The target was a DUF3455 domain-containing protein from Pseudomonadota.

Target sequence: MDTHSPSFSQDSLPDSVKVPAGHKVAMETVGMGEITYECKDKANAPGTVEWTFIGPKAALKDRSGKQVGTYYGPPATWEAKDGSKLTGTQQAIAPSGPGNLPFQLVKANPATGTGAMSGVAYIQRVALTGGVAPKSPCAAETRGRRDTVAYQADYIFWKAE

Starting minibinder: QINLTPEQRRAYRYLKRAKIERGKLTENEKKIARYYFGDNDSFYQKLGFYYDKDKGEFYDLIK

Predicted starting complex, target first:
């Protein structure tokens, strides 16, 4: 309907997380959900524990607030309502502010299924709020405890021009 | 801190290069990973992978 809805621009992002020239925005989504962490032993320091990233679970909504897909993992997967889905390879991250997950550029693997995700070349995470490890204690006594933190991020899907 | 054998250290560097260059492992590289590191999820996360031990598959770790 209204073609004057604000269009996403990557101009203000750090260069390291910009999508290369020759691509256009295909879909803008708002991801709303949570990240699960587990209190686990550090890889090379037995007896010392930390909140370890497990995975996301988020609704992907269009700018009108209608759900158009989901983001979940592991493995990190963006799935449209039509069943088409992407995995990817992280290319870069950049700080987005204290307490927030970083800006992120993901090079998309070829989609499975035909649909909205077909031909997506990059997935770009911007407009972050939250998502970093819980503030609650992770100690030897709480090994194995899982906790979730809320987060919001825009996920911008880019195709070749 | 990392307490790796020399063989594990060489395997780690080899697999890390594969991660950097391709973002995924070949079937032989997966065998090498499992041989030297088993089901060590935390170590695979350090390499930049999620390891699905039920499928024996490695995925890029995207946080």
């Amino acid at each position: 309907m209204d073609t004057h809805s604000p269009s996403f621009s990557q101009d203000s992002l750090p260069d390291s997380v910009k999508v290369p020239a020759g691509h256009k925005v295909a879909m803008e989504t708002v991801g709303m959900g949570e990240i699960t962490y587990e209190c686990k032993d550090k890889a090379n320091a037995p007896g010392t524990v930390e909140w370890t990233f497990i995975g996301p679970k988020a609704a992907l909504k269009d700018r009108s607030g209608k759900q158009v897909g989901t983001y979940y993992g592991p493995p990190a997967t963006w799935e449209a309502k039509d069943g088409s889905k992407l995995t990817g390879t992280q290319q870069a991250i950049a700080p987005s502010g204290p307490g927030n997950l970083p800006f992120q550029l993901v090079k998309a693997n070829p989609a499975t299924g035909t649909g909205a995700m077909s031909g997506v070349a990059y997935i770009q995470r911007v407009a972050l709020t939250g998502g970093v490890a819980p503030k609650s204690p992770c100690a030897a006594e709480t090994r194995g405890r899982r906790d979730t933190v809320a987060y919001q991020a825009d996920y911008i899907f880019w195709k070749a021009e | 801190q990392i307490n790796l054998t020399p063989e594990q250290r060489r395997a780690y560097r080899y697999l890390k290069r594969a991660k950097i260059e391709r973002g995924k492992l070949t079937e032989n590289e997966k065998k090498i990973a499992r041989y030297y590191f088993g089901d060590n999820d935390s170590f695979y996360q350090k390499l930049g992978f999620y390891y699905d031990k039920d499928k024996g598959e490695f995925y890029d770790l995207i946080k």

All structures and binding outcomes here were predicted by computation, and none was measured.

The first mutant was F43Y+I62A. Binder Phe43, in helix 3, grazed target Ala43 and Asn44, while Ile62, in the binder's C-terminal loop, packed against target Ala76, Trp78, Gly88 and Val106. The predicted binding verdict was strongly unfavorable. No reliable bound structure emerged, possibly because alanine left that hydrophobic patch uncovered, though either change could have contributed.

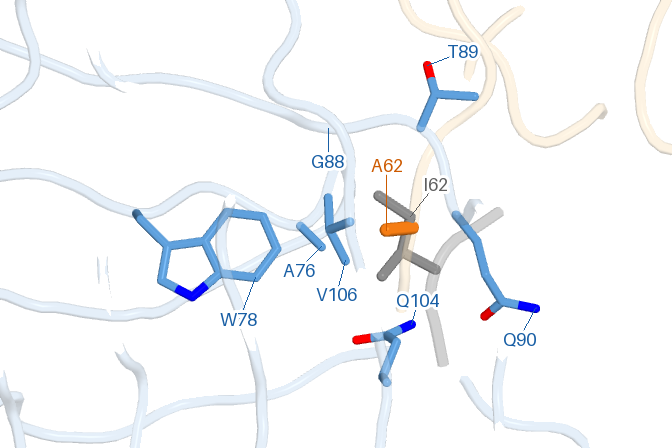
I62A near target Ala76, Trp78 and Val106, with the old side chain gray, the new one orange and target residues blue. These views use one predicted model apiece and draw its polar contacts as dashes; the text follows the consensus of the predictions, so the two can differ.

I62A+K63F paired the same truncation with a change to binder Lys63, which lay against target Phe53 and hydrogen-bonded through its backbone to Gln104 and Arg125. For predicted binding, the pair was highly detrimental. The binder's placement became uncertain, so an added aromatic ring evidently could not stand in for the neighboring isoleucine.

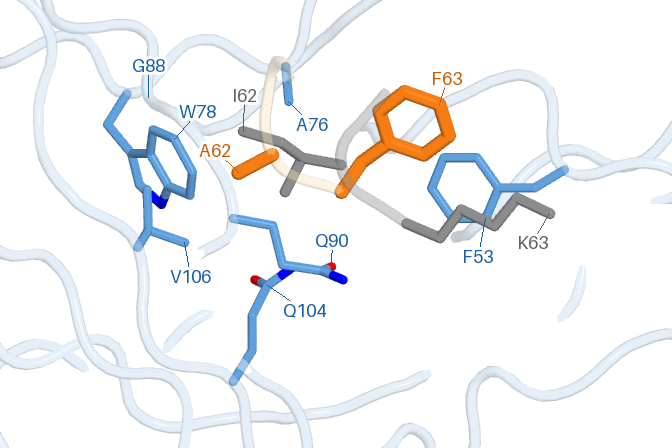
I62A+K63F near target Phe53, Trp78 and Val106.

Y59R replaced a tyrosine in the binder's second strand that rested on target Pro75. The model suggested much lower affinity and gave no dependable complex. Aromatic rings stack well on proline, and flexible, charged arginine was probably a poor substitute.

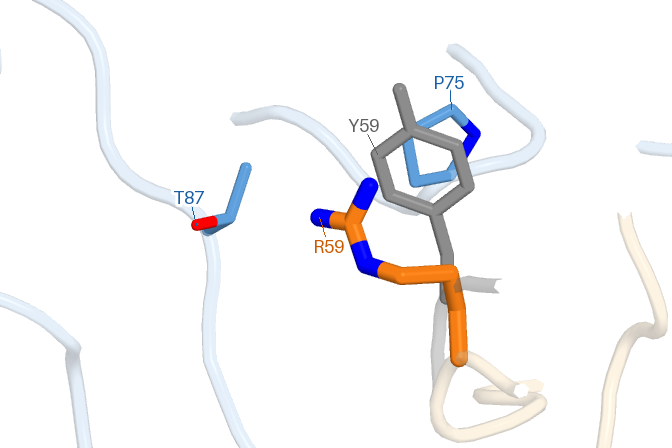
Y59R beside target Pro75 and Thr87.

L61S changed the binder loop leucine that leaned on target Phe53. Against the best design so far, still the starting sequence, the mutant was at a large predicted disadvantage. Its binding mode was unresolved, perhaps because small, polar serine offered little to the phenyl ring or let the loop shift.

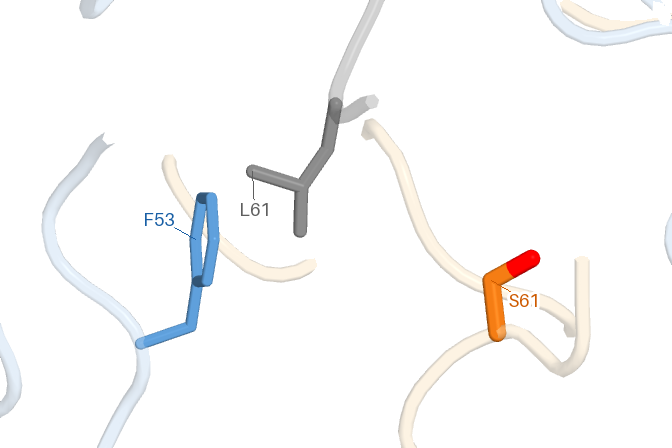
L61S, overlaid on the earlier pose, beside target Phe53.

I2F+I62T altered binder Ile2, which touched target Asn44, and binder Ile62 on the hydrophobic patch. The computed verdict was very unfavorable, with no credible docking. Threonine keeps isoleucine's branching but is shorter and carries a hydroxyl, a plausible mismatch here, although its effect was not separated from that of I2F.

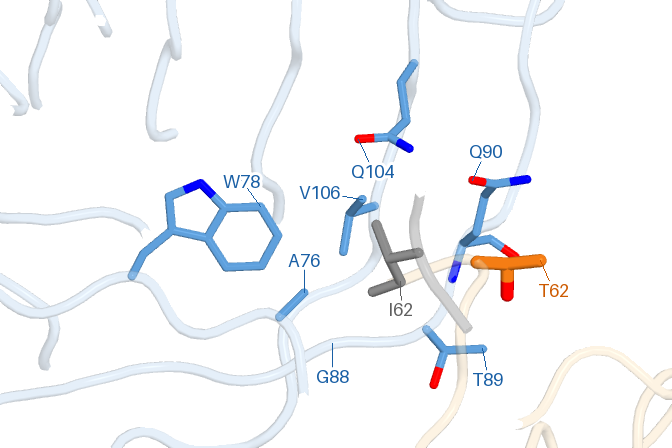
I62T, overlaid on the earlier pose, near target Trp78 and Val106.

I2P+I62Q changed the same binder residues, facing target Asn44 and the Trp78 patch. This was severely detrimental to modelled binding, and no contacts could be trusted. Burying glutamine's amide may have been costly, and proline may also have disturbed the binder's N-terminal loop.

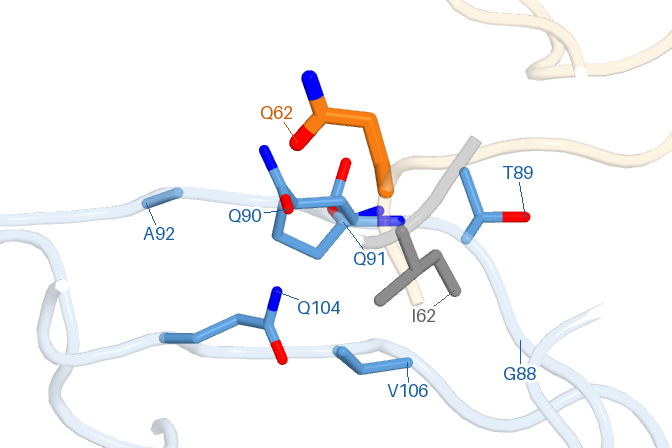
I62Q, overlaid on the earlier pose, near target Gln90, Gln104 and Val106.

I62P replaced only the isoleucine lying against target Trp78 and Val106. The model put affinity far lower than before and could not place the binder reliably. Although nonpolar, proline probably lacked the reach and restricted the loop's backbone.

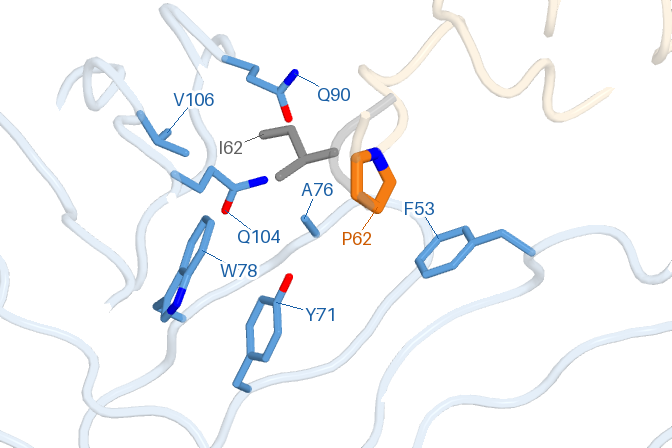
I62P, overlaid on the earlier pose, near target Ala76, Trp78 and Val106.

I62A alone trimmed the side chain on that patch to a methyl group. The predicted advantage went to the best design so far by a wide margin. Truncation was enough to lose a well-defined complex, suggesting that binder Ile62 served as a hydrophobic anchor.

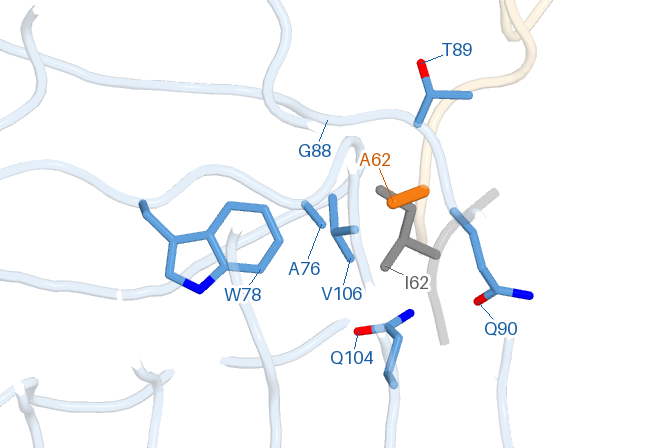
I62A near target Ala76, Trp78, Gly88 and Val106.

F43Y+Y59K changed the binder rings that brushed target Ala43 and Asn44 and covered Pro75, respectively. The predicted verdict was heavily unfavorable, and the bound arrangement was unclear. The resemblance to Y59R pointed to the lysine, but F43Y was never tested alone.

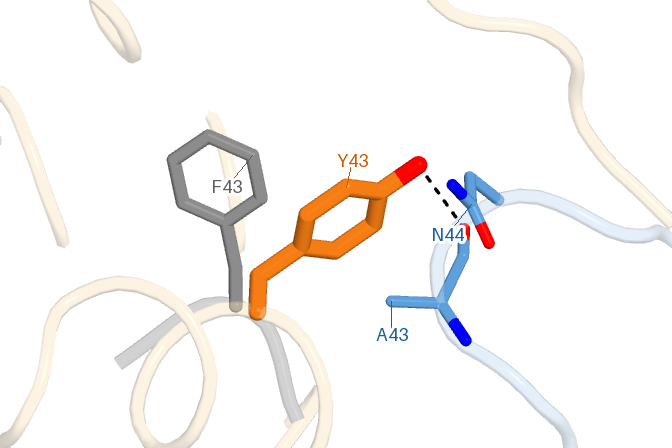
F43Y beside target Ala43 and Asn44.

I62P+K63F replaced the binder's last two residues, which met the target's Trp78 patch and Phe53. For computed binding, the combination was very harmful. No convincing complex formed, as with I62P alone, so phenylalanine provided no apparent rescue.

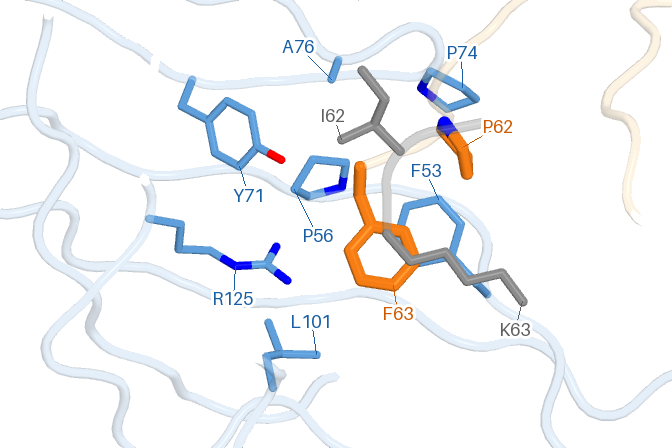
I62P+K63F near target Phe53, Tyr71 and Ala76.

Q45R+K46T lay in binder helix 3, where Gln45 hydrogen-bonded to the backbone of target Phe53 and Lys46 had no lasting contact. The model suggested higher affinity, and this mutant became the best design so far. Binder Arg45 kept the hydrogen bond and added packing against target Thr52, while binder Thr46 grazed target Ala43. These gains may have outweighed arginine's proximity to the like-charged target Lys40 and the loss of binder Leu61's contact with target Phe53. Both changes were carried forward, their separate effects unknown.

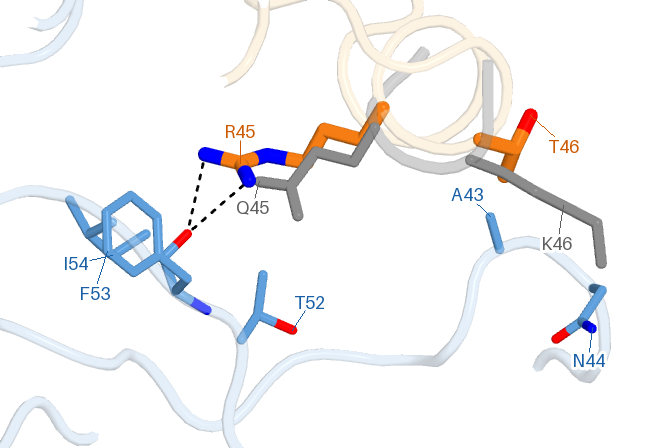
Q45R+K46T near target Ala43, Thr52 and Phe53.

Y50I+Y59V replaced two tyrosines on the binder's strands, the first covering target Pro74 and Pro75 and the second Pro75. The predicted comparison favored the best design so far. Binder Ile50 reached only Pro74, while Val59 still met Pro75. Binder Asp60 lost its hydrogen bond to target Gln90, and binder Ile62 lost target Trp78 and Gly88. The smaller, branched side chains may have shifted the strands, at a cost not repaid by renewed contacts from binder Ser42 and Leu61 to target Asp41 and Phe53.

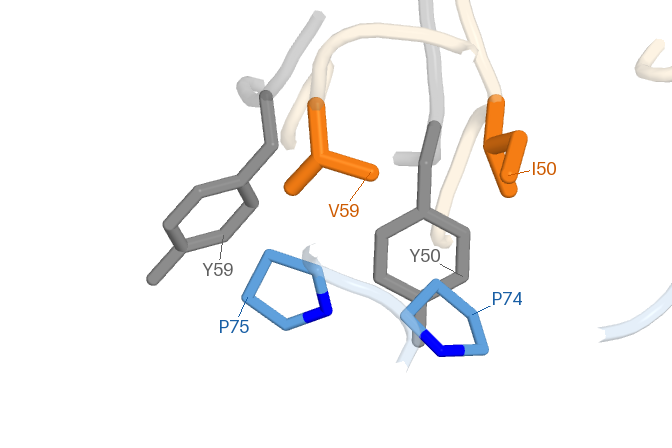
Y50I+Y59V beside target Pro74 and Pro75.

Q1T+D60H changed binder Gln1, which skimmed target Asn44, and Asp60 in the binder's second strand, which packed against target Thr89 and hydrogen-bonded to the Gln90 backbone. The computed binding verdict was unfavorable. Threonine kept the faint contact and histidine the packing, but the Gln90 bond disappeared, as did the one from binder Lys63 to target Gln104. Those losses were the likeliest cause, though neither change was isolated.

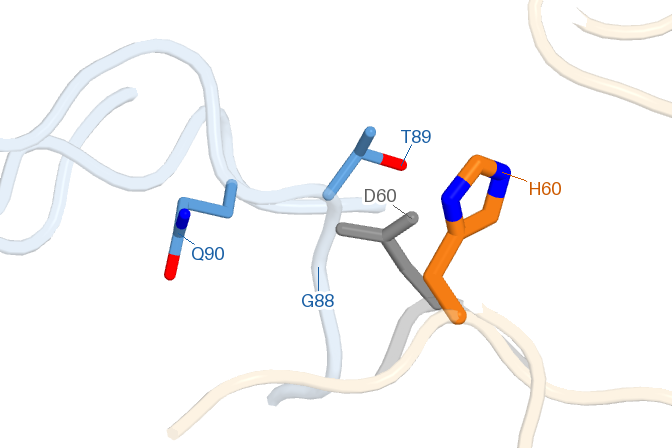
D60H beside target Gly88, Thr89 and Gln90.

I62W enlarged the binder side chain nestled among target Ala76, Trp78, Gly88 and Val106. The change was highly detrimental to predicted binding, leaving no trustworthy structure of the complex. The indole was probably too bulky, implying that the patch selected for shape as well as hydrophobicity.

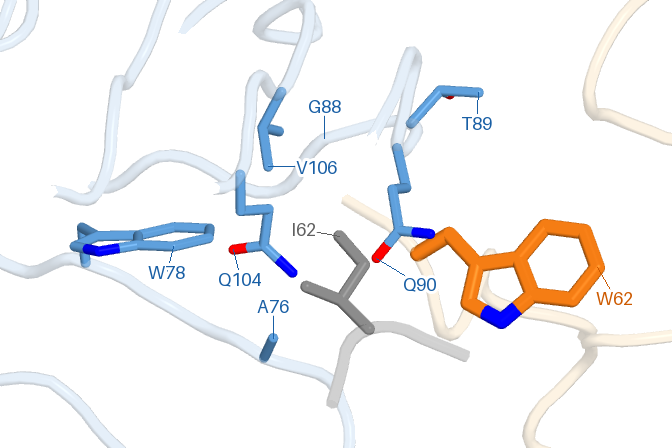
I62W, overlaid on the earlier pose, near target Trp78, Gly88 and Val106.

Y59W+K63E changed the binder ring on target Pro75 and the terminal lysine on target Phe53. The model left affinity about where it was, and the mutant was not kept. Binder Trp59 covered target Pro75 and reached Thr87, while binder Glu63 retained the Phe53 contact and the backbone bonds to target Gln104 and Arg125. Such bonds need no particular side-chain charge, which may explain the tolerance, although opposing effects could have cancelled.

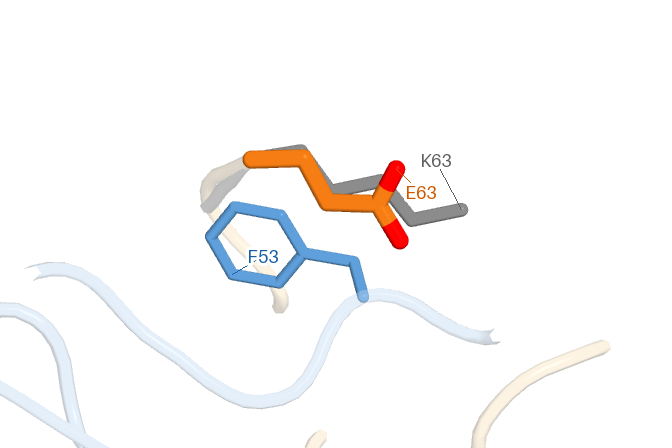
K63E beside target Phe53.

D60L removed the binder carboxylate beside target Thr89 and Gln90. In predicted binding, the advantage stayed with the best design so far. Leucine preserved the Thr89 packing but not the hydrogen bond to Gln90. Binder Tyr50 also slipped off target Pro75, though binder Ser42 gained a bond to the backbone of target Asp41. As with histidine, packing alone seemed unable to replace aspartate's hydrogen bond.

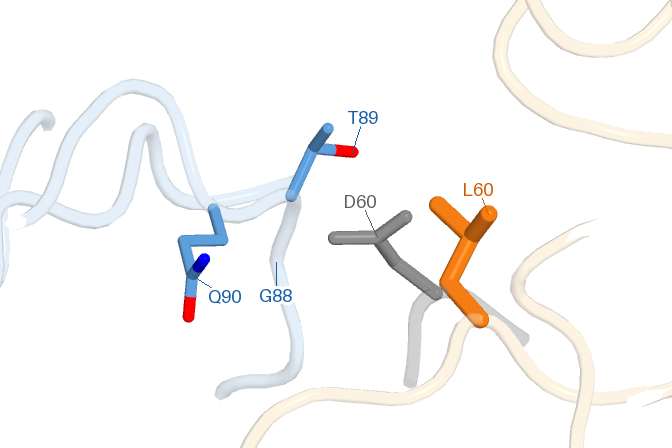
D60L beside target Gly88, Thr89 and Gln90.

I62A, now on the Q45R+K46T background, again shortened the residue facing target Trp78 and Val106. The predicted verdict was strongly unfavorable, with no settled binding mode. The revised helix apparently could not make up for the missing anchor.

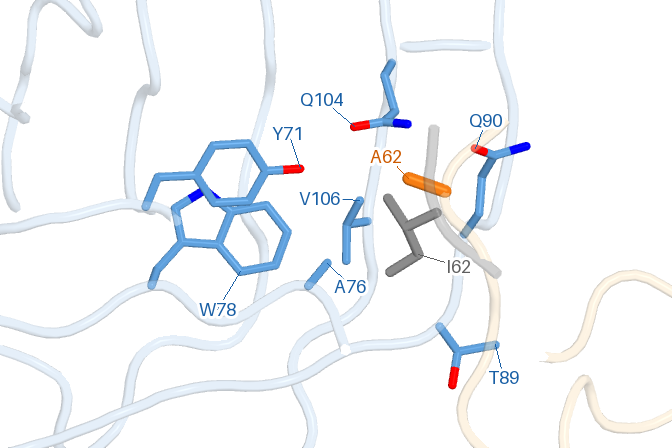
I62A, overlaid on the earlier pose, near target Ala76, Trp78 and Val106.

K24Q+Y50D changed a binder loop lysine that lightly touched target Thr89 and Asn109, and the first-strand tyrosine on target Pro74 and Pro75. For predicted binding the pair was beneficial, and both changes were carried forward. Binder Gln24 only grazed Thr89, and Asp50 still met both prolines, so a ring was not required there. Binder Arg45 gained a hydrogen bond to the backbone of target Ile54, and binder Leu61 returned to target Phe53. The binder may have settled into a better fit, but neither change could be credited alone.

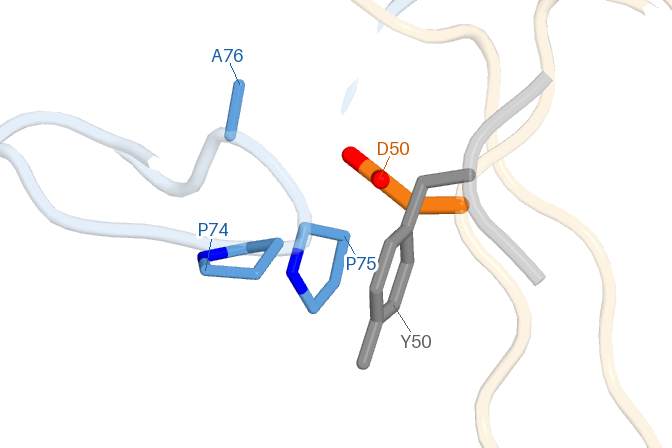
Y50D beside target Pro74, Pro75 and Ala76.

Y14A removed a ring in binder helix 1 that had no persistent contact with the target. The model suggested higher affinity than before, and the change was kept. Alanine made no steady contact either, although binder Ile62 now also reached target Thr89. The contacts did not explain how this distant change helped.

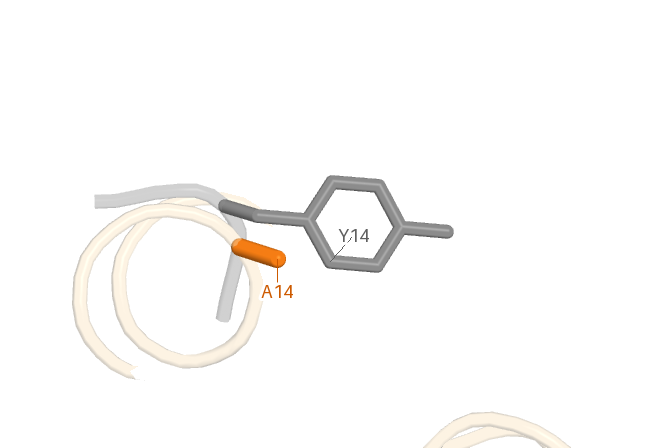
Y14A, with no target residue close enough to be drawn.

The best design overall carried Y14A+K24Q+Q45R+K46T+Y50D and was predicted to bind far better than the start, with a confidently modelled interface.

Final sequence: QINLTPEQRRAYRALKRAKIERGQLTENEKKIARYYFGDNDSFYRTLGFDYDKDKGEFYDLIK

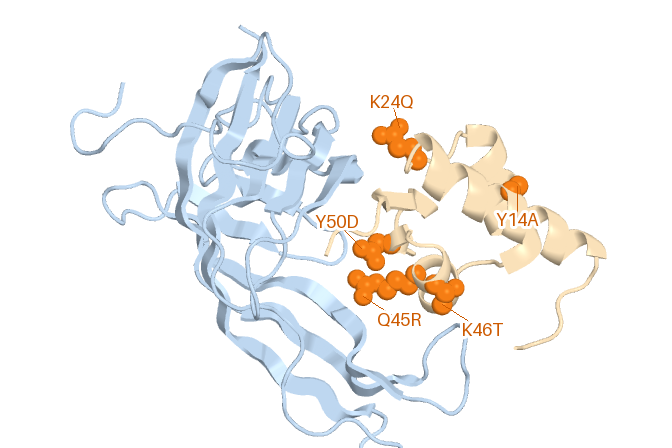
The whole final complex, with the target pale blue, the binder pale orange and side chains that differ from the start as orange spheres.

The predictions favored, above all, isoleucine at binder position 62, fitted against target Ala76, Trp78, Gly88, Thr89 and Val106. Every mutant with a smaller, polar, cyclic or bulkier residue there fared far worse. Around that anchor, they favored an aromatic ring at binder position 59 for target Pro75, aspartate at 60 for the target's Gln90 backbone, and leucine at 61 near target Phe53. Binder position 63 supplied backbone hydrogen bonds to target Gln104 and Arg125 with either lysine or glutamate.

Elsewhere, the preferred binder had Arg45 bonding to the backbone of target Phe53 and Ile54, Thr46 against target Ala43, Gln24 bonding to target Thr89 and Asn109, and Asp50 on the target's two prolines, though these were tested only in pairs. Alanine was also preferred at binder position 14, away from the interface. Besides replacing Ile62, the binder changes that the predictions argued against were a positive charge at position 59, loss of the hydrogen bond at 60, and a small polar side chain at 61.